# Minibinder variants against a Fusobacteriaceae EIIA protein

The target is phosphoenolpyruvate-dependent sugar phosphotransferase system EIIA 2, from Fusobacteriaceae.

Target sequence: MIRKILKEDNIHLNIESKNKEDIINILANSLEKTGDLVNKNIFIEDIFKRESQGITGLESGLAIPHGKSMGVKNTSLAVARLKHPIEWETLDGDPVDLIVLFAVTLEDKNDTHIKILSKVAGNLAEDENVKFLKEVQDKNEIIKILGKEW

Starting binder sequence: GKLERLLAYLQEVKEGLERMIREGMPAVEAKREAVAYLPKLKRIIKDFEFAVDIINNMFYQLSMNASIVDALRKIIERVDELKALTREEIAKQ

Predicted structure:
């Protein structure tokens, strides 16, 4: 169930951020506060290592940075919706204003967690869902959209 | 019918993905091309519950796997799985 990996405290609507490094630090701090990280600095290092290996910005203002890391205690998500788009390497060349950060444990060979993350990724591939994620004002609606069944 | 169209399109997708690997397509270009197959596939398969988890996994692999070649190989495996399930559904008719 998506609520196993996405807590309301890790959803940040209408916030300010100046660049990719800043928003990744904000979301990593969020996950640390909810007890989902063992080591924030290792997790952040692994996120940027992954960023150097390939694009995590998709289309329509969406980015999905992620870290599979020893620094992650619990496989989890963090979400930010920005007041103003920021620069990010994306498939369509546009800046991003919606970030969904995936924190994944190294030991997570659990098919249930991969199935939940796959569902989230599938929902983020739907343009209408991304549109709604940018419009809703309720964190519970964010959770419902990301965890939606087809 | 719809299942036969799905099966034909899955073969087309598989062949396209295999070509990307065989020809050594650059990673950003390969990711863009692979993403382009998925909206049509989602539209065709929308009516088939058996396919939802498989398609979701394809998006996950394409989004999350840093190695484009490994991602494409895993997606091809999922396409083959979906072809097999589609053939089973056709046989039930």
């Amino acid at each position: 169930m998506i609520r196993k990996i996405l807590k309301e405290d890790n959803i940040h609507l209408n916030i300010e951020s100046k660049n990719k490094e800043d928003i990744i630090n904000i979301l990593a701090n969020s996950l640390e506060k909810t007890g989902d990280l063992v080591n924030k600095n290792i997790f952040i290092e692994d996120i940027f290592k992954r960023e150097s290996q390939g694009i995590t910005g998709l289309e329509s203002g969406l980015a999905i940075p992620h870290g599979k890391s020893m620094g992650v205690k619990n496989t989890s998500l963090a979400v930010a919706r920005l007041k103003h788009p920021i620069e990010w390497e994306t498939l369509d060349g546009d800046p991003v204003d919606l970030i969904v950060l995936f924190a994944v444990t190294l030991e997570d060979k659990n098919d249930t967690h991969i199935k939940i993350l796959s569902k989230v990724a599938g929902n983020l591939a739907e343009d209408e869902n991304v549109k709604f994620l940018k419009e809703v004002q309720d964190k519970n609606e964010i959770i419902k959209i990301l965890g939606k069944e087809w | 019918g719809k299942l036969e169209r799905l099966l034909a399109y899955l073969q087309e997708v598989k062949e396209g993905l295999e070509r990307m690997i065989r020809e050594g397509m650059p990673a950003v270009e390969a990711k863009r091309e692979a993403v382009a197959y998925l909206p049509k596939l989602k539209r065709i398969i929308k009516d088939f519950e058996f396919a939802v988890d498989i398609i979701n996994n394809m998006f996950y692999q394409l989004s999350m796997n840093a190695s484009i070649v490994d991602a494409l190989r895993k997606i091809i495996e999922r396409v083959d799985e979906l072809k097999a399930l589609t053939r089973e559904e056709i046989a039930k008719q």

Every structure and outcome described here comes from computational prediction, not from measurement.

Round 1. Binder lysine 31, in helix 2, changes to isoleucine. The lysine hydrogen-bonds to the backbone of target Ile55, rests against Leu91 and lies near the like-charged Arg50. The variant ranks lower than the starting design, which remains the baseline. It has no reliable predicted placement, but losing the hydrogen bond probably outweighs any relief from repulsion.

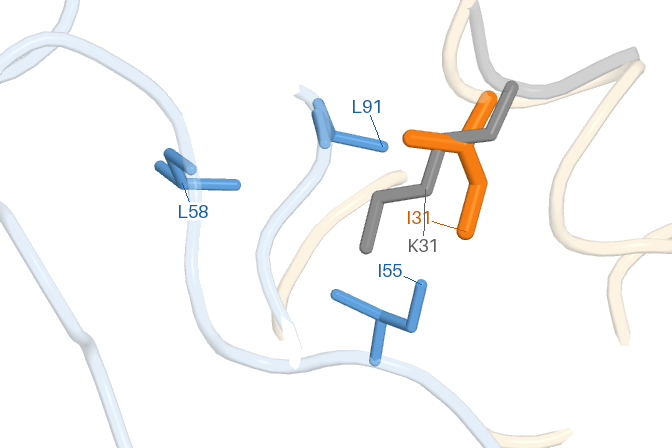
Lysine 31 (gray) to isoleucine (orange), with target Ile55, Leu58 and Leu91 in blue. Here and below, any dashes link polar atoms that lie close in one sampled model; the text goes by what most predictions agree on, which may be fewer bonds.

Round 2. In binder helix 3, aspartate 53, which lies against target Lys115 and forms a salt bridge with it, changes to leucine. This ranks far lower. The complex is too uncertain to inspect, though the lost charge pairing is a plausible cause.

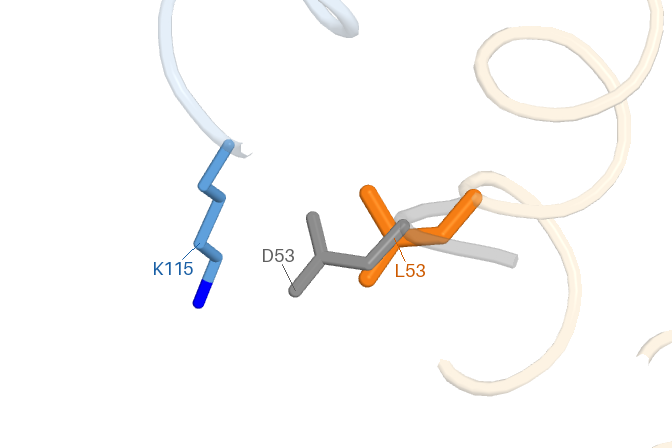
Aspartate 53 to leucine, overlaid on the baseline pose beside target Lys115.

Round 3. Binder methionine 64, in helix 3, changes to asparagine. The methionine contacts target His66 and Phe102 and has a backbone hydrogen bond with His66. The result ranks much lower, with no dependable binding geometry. A polar amide may be a poor match for these rings.

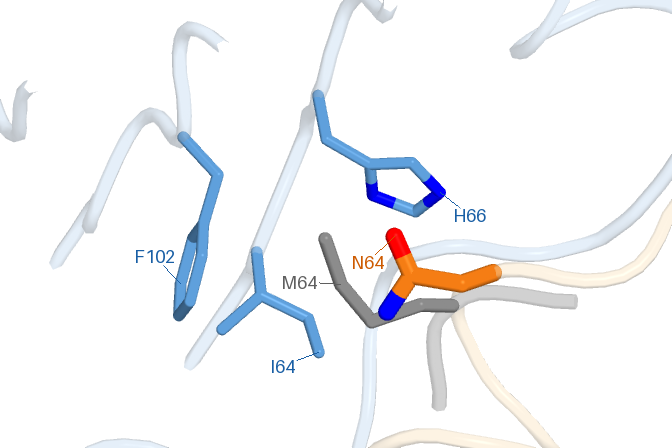
Methionine 64 to asparagine, overlaid on the baseline pose with target Ile64, His66 and Phe102.

Round 4. Lysine 42 in binder helix 2 changes to asparagine. The lysine runs along target Glu126 and Trp150 and pairs with the glutamate's charge. Asparagine ranks far lower. Its contacts cannot be trusted, but it likely lacks the reach and charge this site favors.

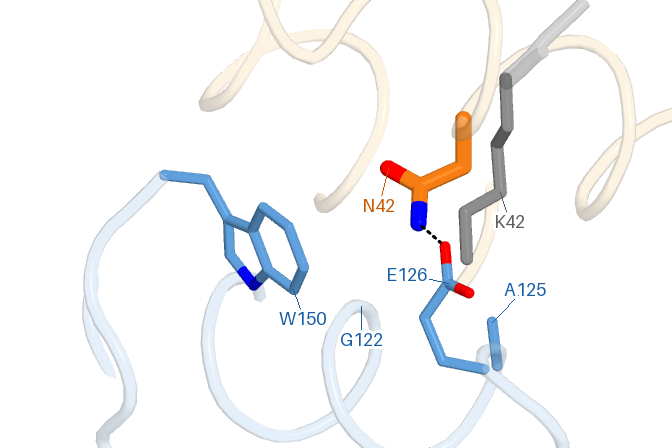
Lysine 42 to asparagine, with target Gly122, Ala125, Glu126 and Trp150.

Round 5. Binder valine 52, which touches target Trp150 from helix 3, changes to serine. The design ranks lower, and its position on the target is uncertain. Serine may be too small to cover the tryptophan ring in this baseline.

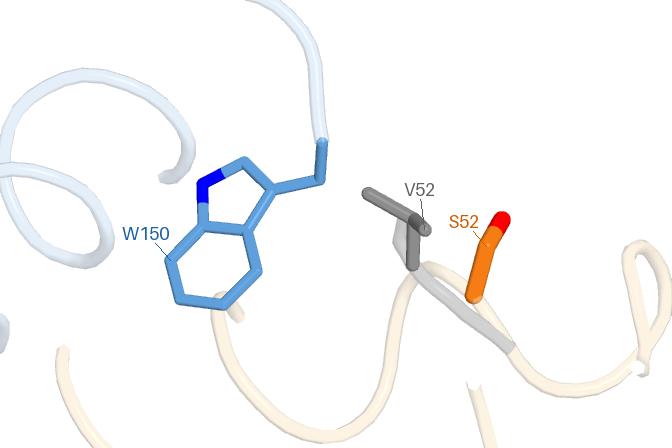
Valine 52 to serine, beside target Trp150.

Round 6. Binder lysine 42, the partner of target Glu126 and Trp150, changes to alanine. A far lower ranking follows, without a convincing pose. As with asparagine, the likely cost is losing both the salt bridge and the long chain beside the tryptophan.

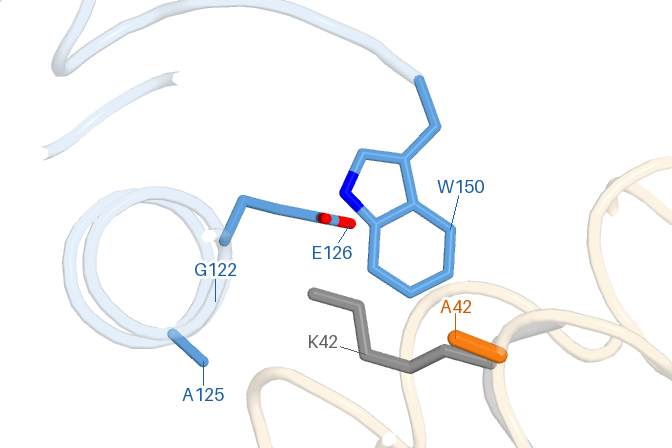
Lysine 42 to alanine, overlaid on the baseline pose near target Glu126 and Trp150.

Round 7. Serine 63 in binder helix 3 changes to valine. The serine only grazes target Arg50, Ile64 and His66. This variant ranks far higher and becomes the baseline. Val63 sits against target Ile64 and makes a backbone hydrogen bond with Arg50, while binder Lys46 gains contact with target Trp150. Valine probably fills a nonpolar space that serine leaves open.

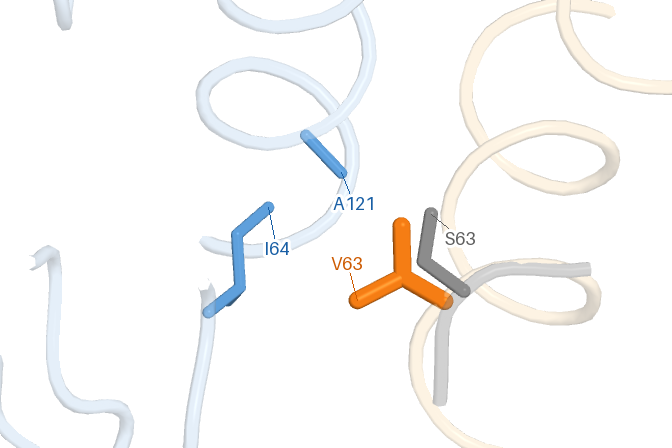
Serine 63 to valine, with target Ile64 and Ala121.

Round 8. Binder methionine 64, lying against target His66 and Phe102, changes to glutamate. It ranks far lower than the new baseline. No reliable complex emerges, possibly because burying a negative charge beside the phenylalanine is costly.

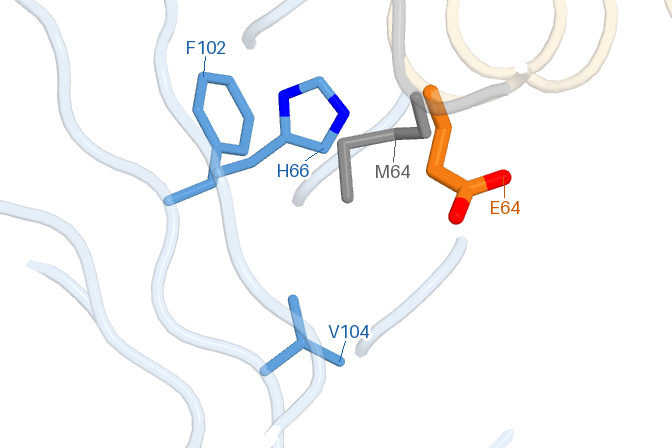
Methionine 64 to glutamate, with target His66, Phe102 and Val104.

Round 9. At the same site by target His66 and Phe102, binder methionine 64 changes to leucine. The variant ranks lower. Leucine keeps both contacts and the backbone hydrogen bond, so the contacts do not explain the drop.

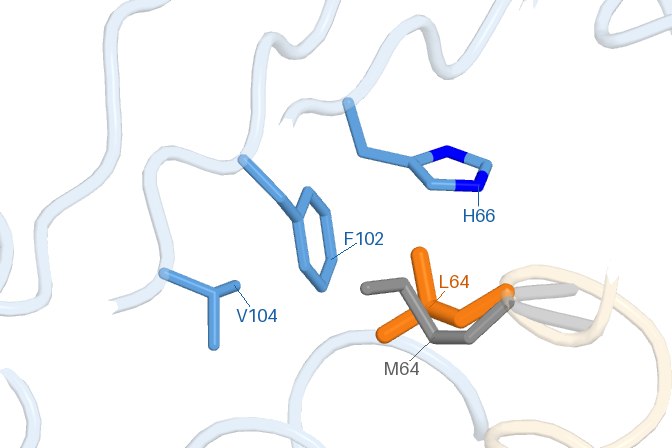
Methionine 64 to leucine, with target His66, Phe102 and Val104.

Round 10. Binder asparagine 56, in helix 3, changes to threonine. The asparagine rests on Ser118 and Lys119 of a target helix. Threonine ranks much lower. It contacts Ser118 and adds a backbone hydrogen bond there, but gives up Lys119. Binder Val52 and Ile55 lose target Trp150, and binder Phe59 trades target Ala121 for Trp150. The branched side chain seems to disturb the neighboring packing.

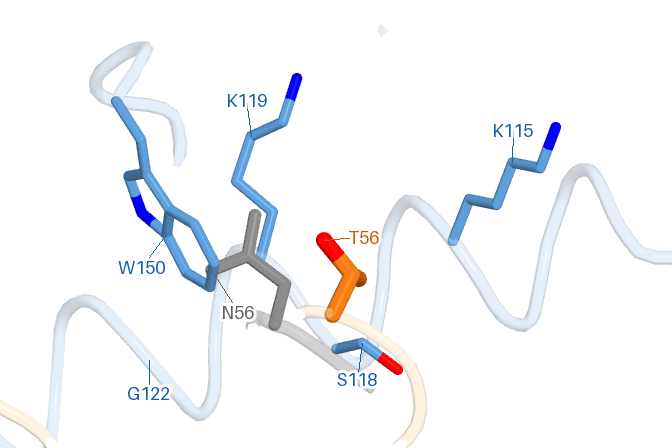
Asparagine 56 to threonine, with target Ser118, Lys119 and Trp150.

Round 11. Valine 35 in binder helix 2, which scarcely reaches target Leu91, changes to tyrosine. The design ranks far higher, and the change is carried forward. Tyr35 meets target Leu58 and Ala125, suggesting that its ring spans a gap. Binder Asp53, Val63 and Met64 gain packing with target Lys115, Phe102 and Val104, respectively. Met64 loses Phe102, and binder Arg32 loses its hydrogen bond to the backbone of target Leu91.

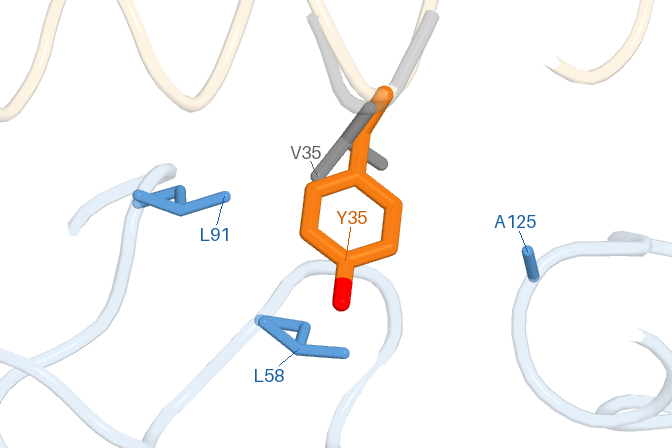
Valine 35 to tyrosine, with target Leu58, Leu91 and Ala125.

Round 12. Binder proline 39, in helix 2 and only brushing target Ala125, changes to lysine. This ranks higher and joins the baseline. Lys39 forms salt bridges with target Glu59 and Asp127. Binder Tyr35 now reaches target Glu59 and Leu91, and binder Lys46 gains a backbone hydrogen bond with target Trp150. Binder Asp53 and Val63 lose the packing gained in round 11, and Val63 also loses a backbone hydrogen bond with target His66. Charge pairing likely helps, and removing proline may steady the helix.

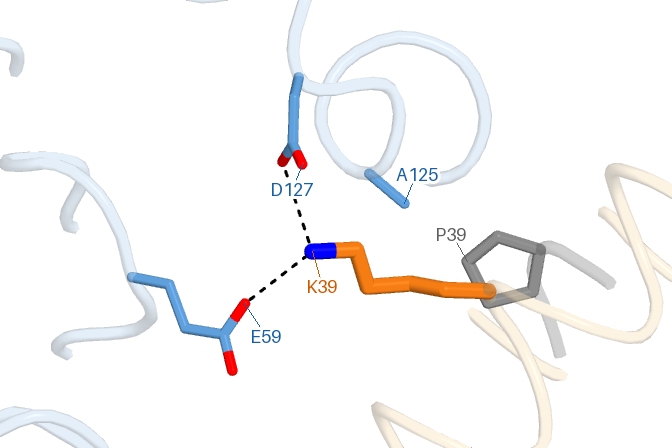
Proline 39 to lysine, with target Glu59, Ala125 and Asp127.

Round 13. Lysine 46 in binder helix 2 changes to glycine. The lysine has a salt bridge with target Glu126 and a backbone hydrogen bond with Trp150. The ranking is about the same, so the baseline stands. Gly46 makes no lasting contact, while binder Lys42 gains a hydrogen bond to the backbone of target Gly122. Lys42 may be partner enough for Glu126.

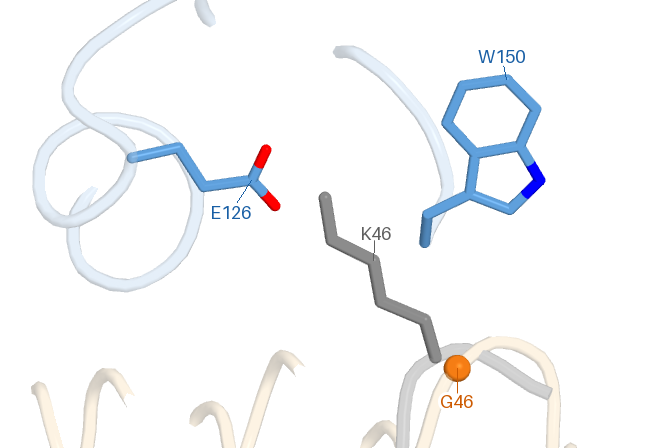
Lysine 46 to glycine, with target Glu126 and Trp150.

Round 14. Binder valine 52, against target Trp150, changes to asparagine. The variant ranks about level with the baseline and is not kept. Asparagine still touches the tryptophan, suggesting that this contact does not require a nonpolar residue.

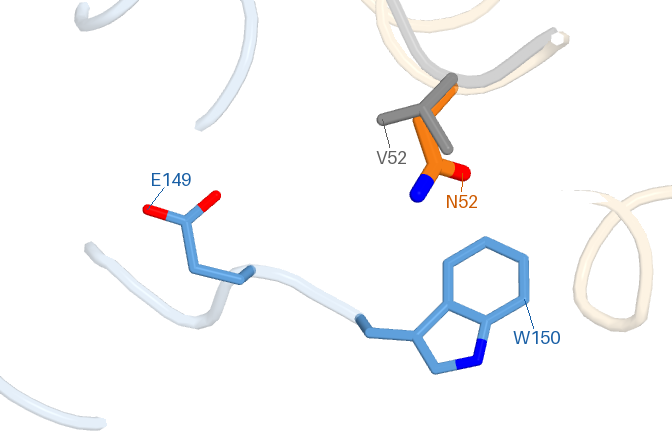
Valine 52 to asparagine, with target Glu149 and Trp150.

Round 15. Binder valine 63 changes to isoleucine. The valine contacts target Ile64 and has a backbone hydrogen bond with Arg50. The two rank about equally, and valine stays. Isoleucine retains both interactions and also reaches target Leu58 and Ala121, so valine may already fill the space that matters.

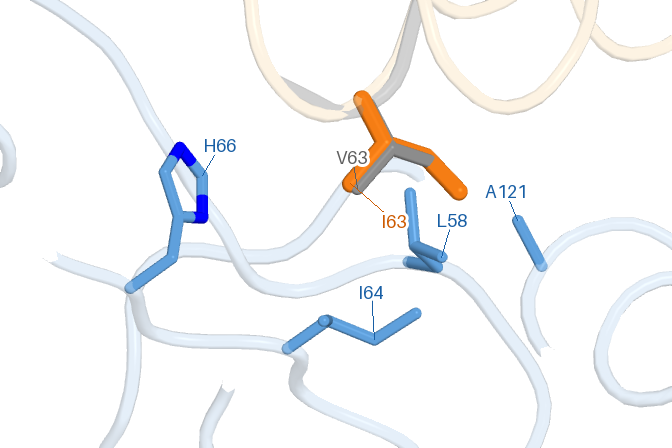
Valine 63 to isoleucine, with target Leu58, Ile64, His66 and Ala121.

Round 16. Binder valine 52, the neighbor of target Trp150, changes to lysine. The ranking is essentially unchanged, and the baseline holds. Lys52 lies along Trp150 and hydrogen-bonds to its backbone. Binder Asn56 gains packing and a hydrogen bond with that tryptophan, while binder Lys46 loses its bond there. These shifts may offset one another.

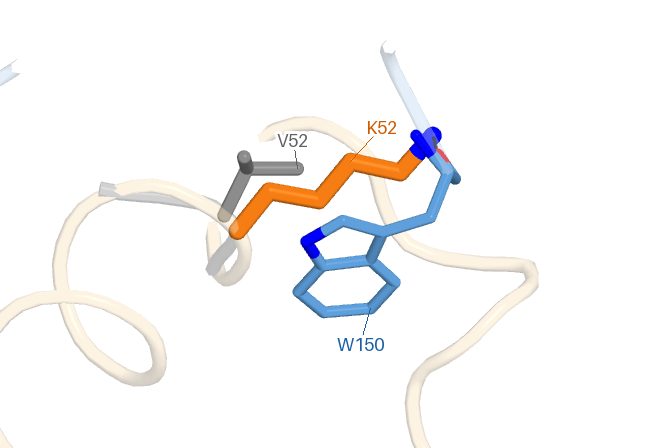
Valine 52 to lysine, beside target Trp150.

Round 17. Binder valine 52, still resting on target Trp150, changes to glutamate. This ranks much like the baseline, which keeps valine. Glu52 touches Trp150 and hydrogen-bonds to its backbone, but approaches the like-charged target Glu149. On the binder, Ala51 gains contact with the tryptophan, Lys46 loses its bond to it, and Lys42 bonds to the backbone of target Gly122. Charge appears to matter little at position 52.

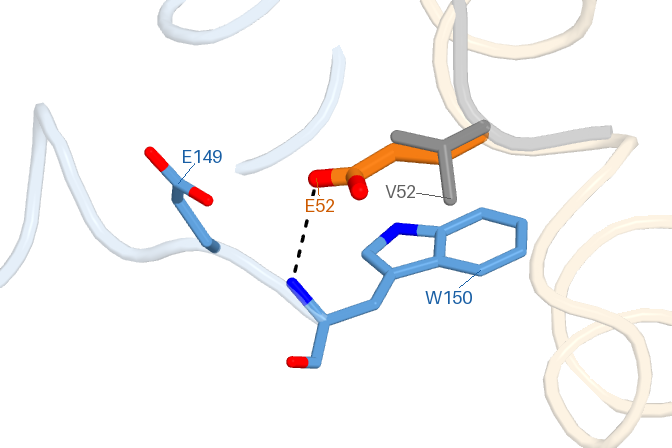
Valine 52 to glutamate, with target Glu149 and Trp150.

Round 18. Binder methionine 64 changes to threonine. In this baseline, methionine contacts target His66 and Phe102 and has backbone hydrogen bonds with Arg50 and His66. The variant ranks about the same and is not adopted. Threonine preserves these interactions. Binder Tyr60 gains target Phe102, and binder Val63 loses its bond with target Arg50. Tyr60 may compensate for the smaller side chain.

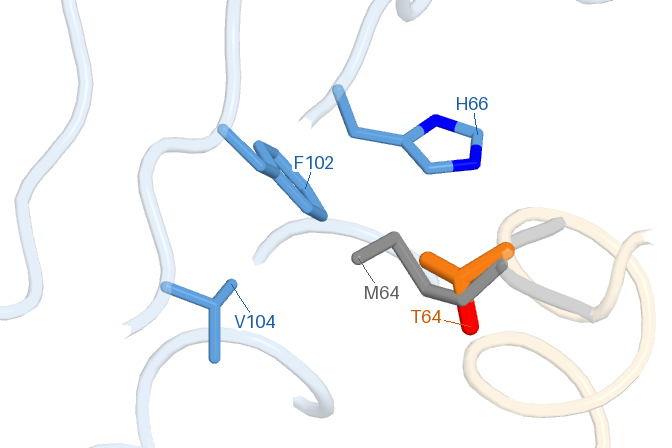
Methionine 64 to threonine, with target His66, Phe102 and Val104.

The best design is the baseline from round 12, combining serine 63 to valine, valine 35 to tyrosine and proline 39 to lysine. It ranks far higher than the start, and its interface is predicted with confidence.

Final binder sequence: GKLERLLAYLQEVKEGLERMIREGMPAVEAKREAYAYLKKLKRIIKDFEFAVDIINNMFYQLVMNASIVDALRKIIERVDELKALTREEIAKQ

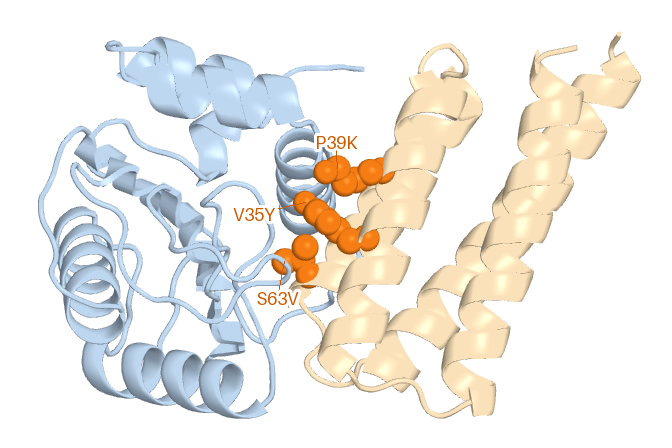
The final complex, with the target pale blue, the binder pale orange and side chains that differ from the start as orange spheres.

On binder helix 2, the predictions favor a large aromatic residue at position 35, reaching target Leu58, Leu91 and Ala125. They also favor lysines at 39 for target Glu59 and Asp127, at 42 for target Glu126 and Trp150, and at 31 for the backbone of target Ile55. Short neutral residues at 42 and isoleucine at 31 are best avoided, whereas binder Lys46 appears dispensable.

On binder helix 3, the predictions favor valine or isoleucine at 63 against target Ile64, and asparagine over threonine at 56. Binder position 64, facing target His66 and Phe102, suits methionine and tolerates threonine, while leucine and especially asparagine or glutamate rank lower in earlier baselines. Binder position 52 accepts varied side chains that reach target Trp150, although serine ranks lower in the starting design. Aspartate is strongly preferred to leucine at binder position 53 in that design, despite making no steady contact in the final one. Binder Phe59 and Tyr60 cover the target helix from Ile114 to Ala125, but alternatives to them are untested.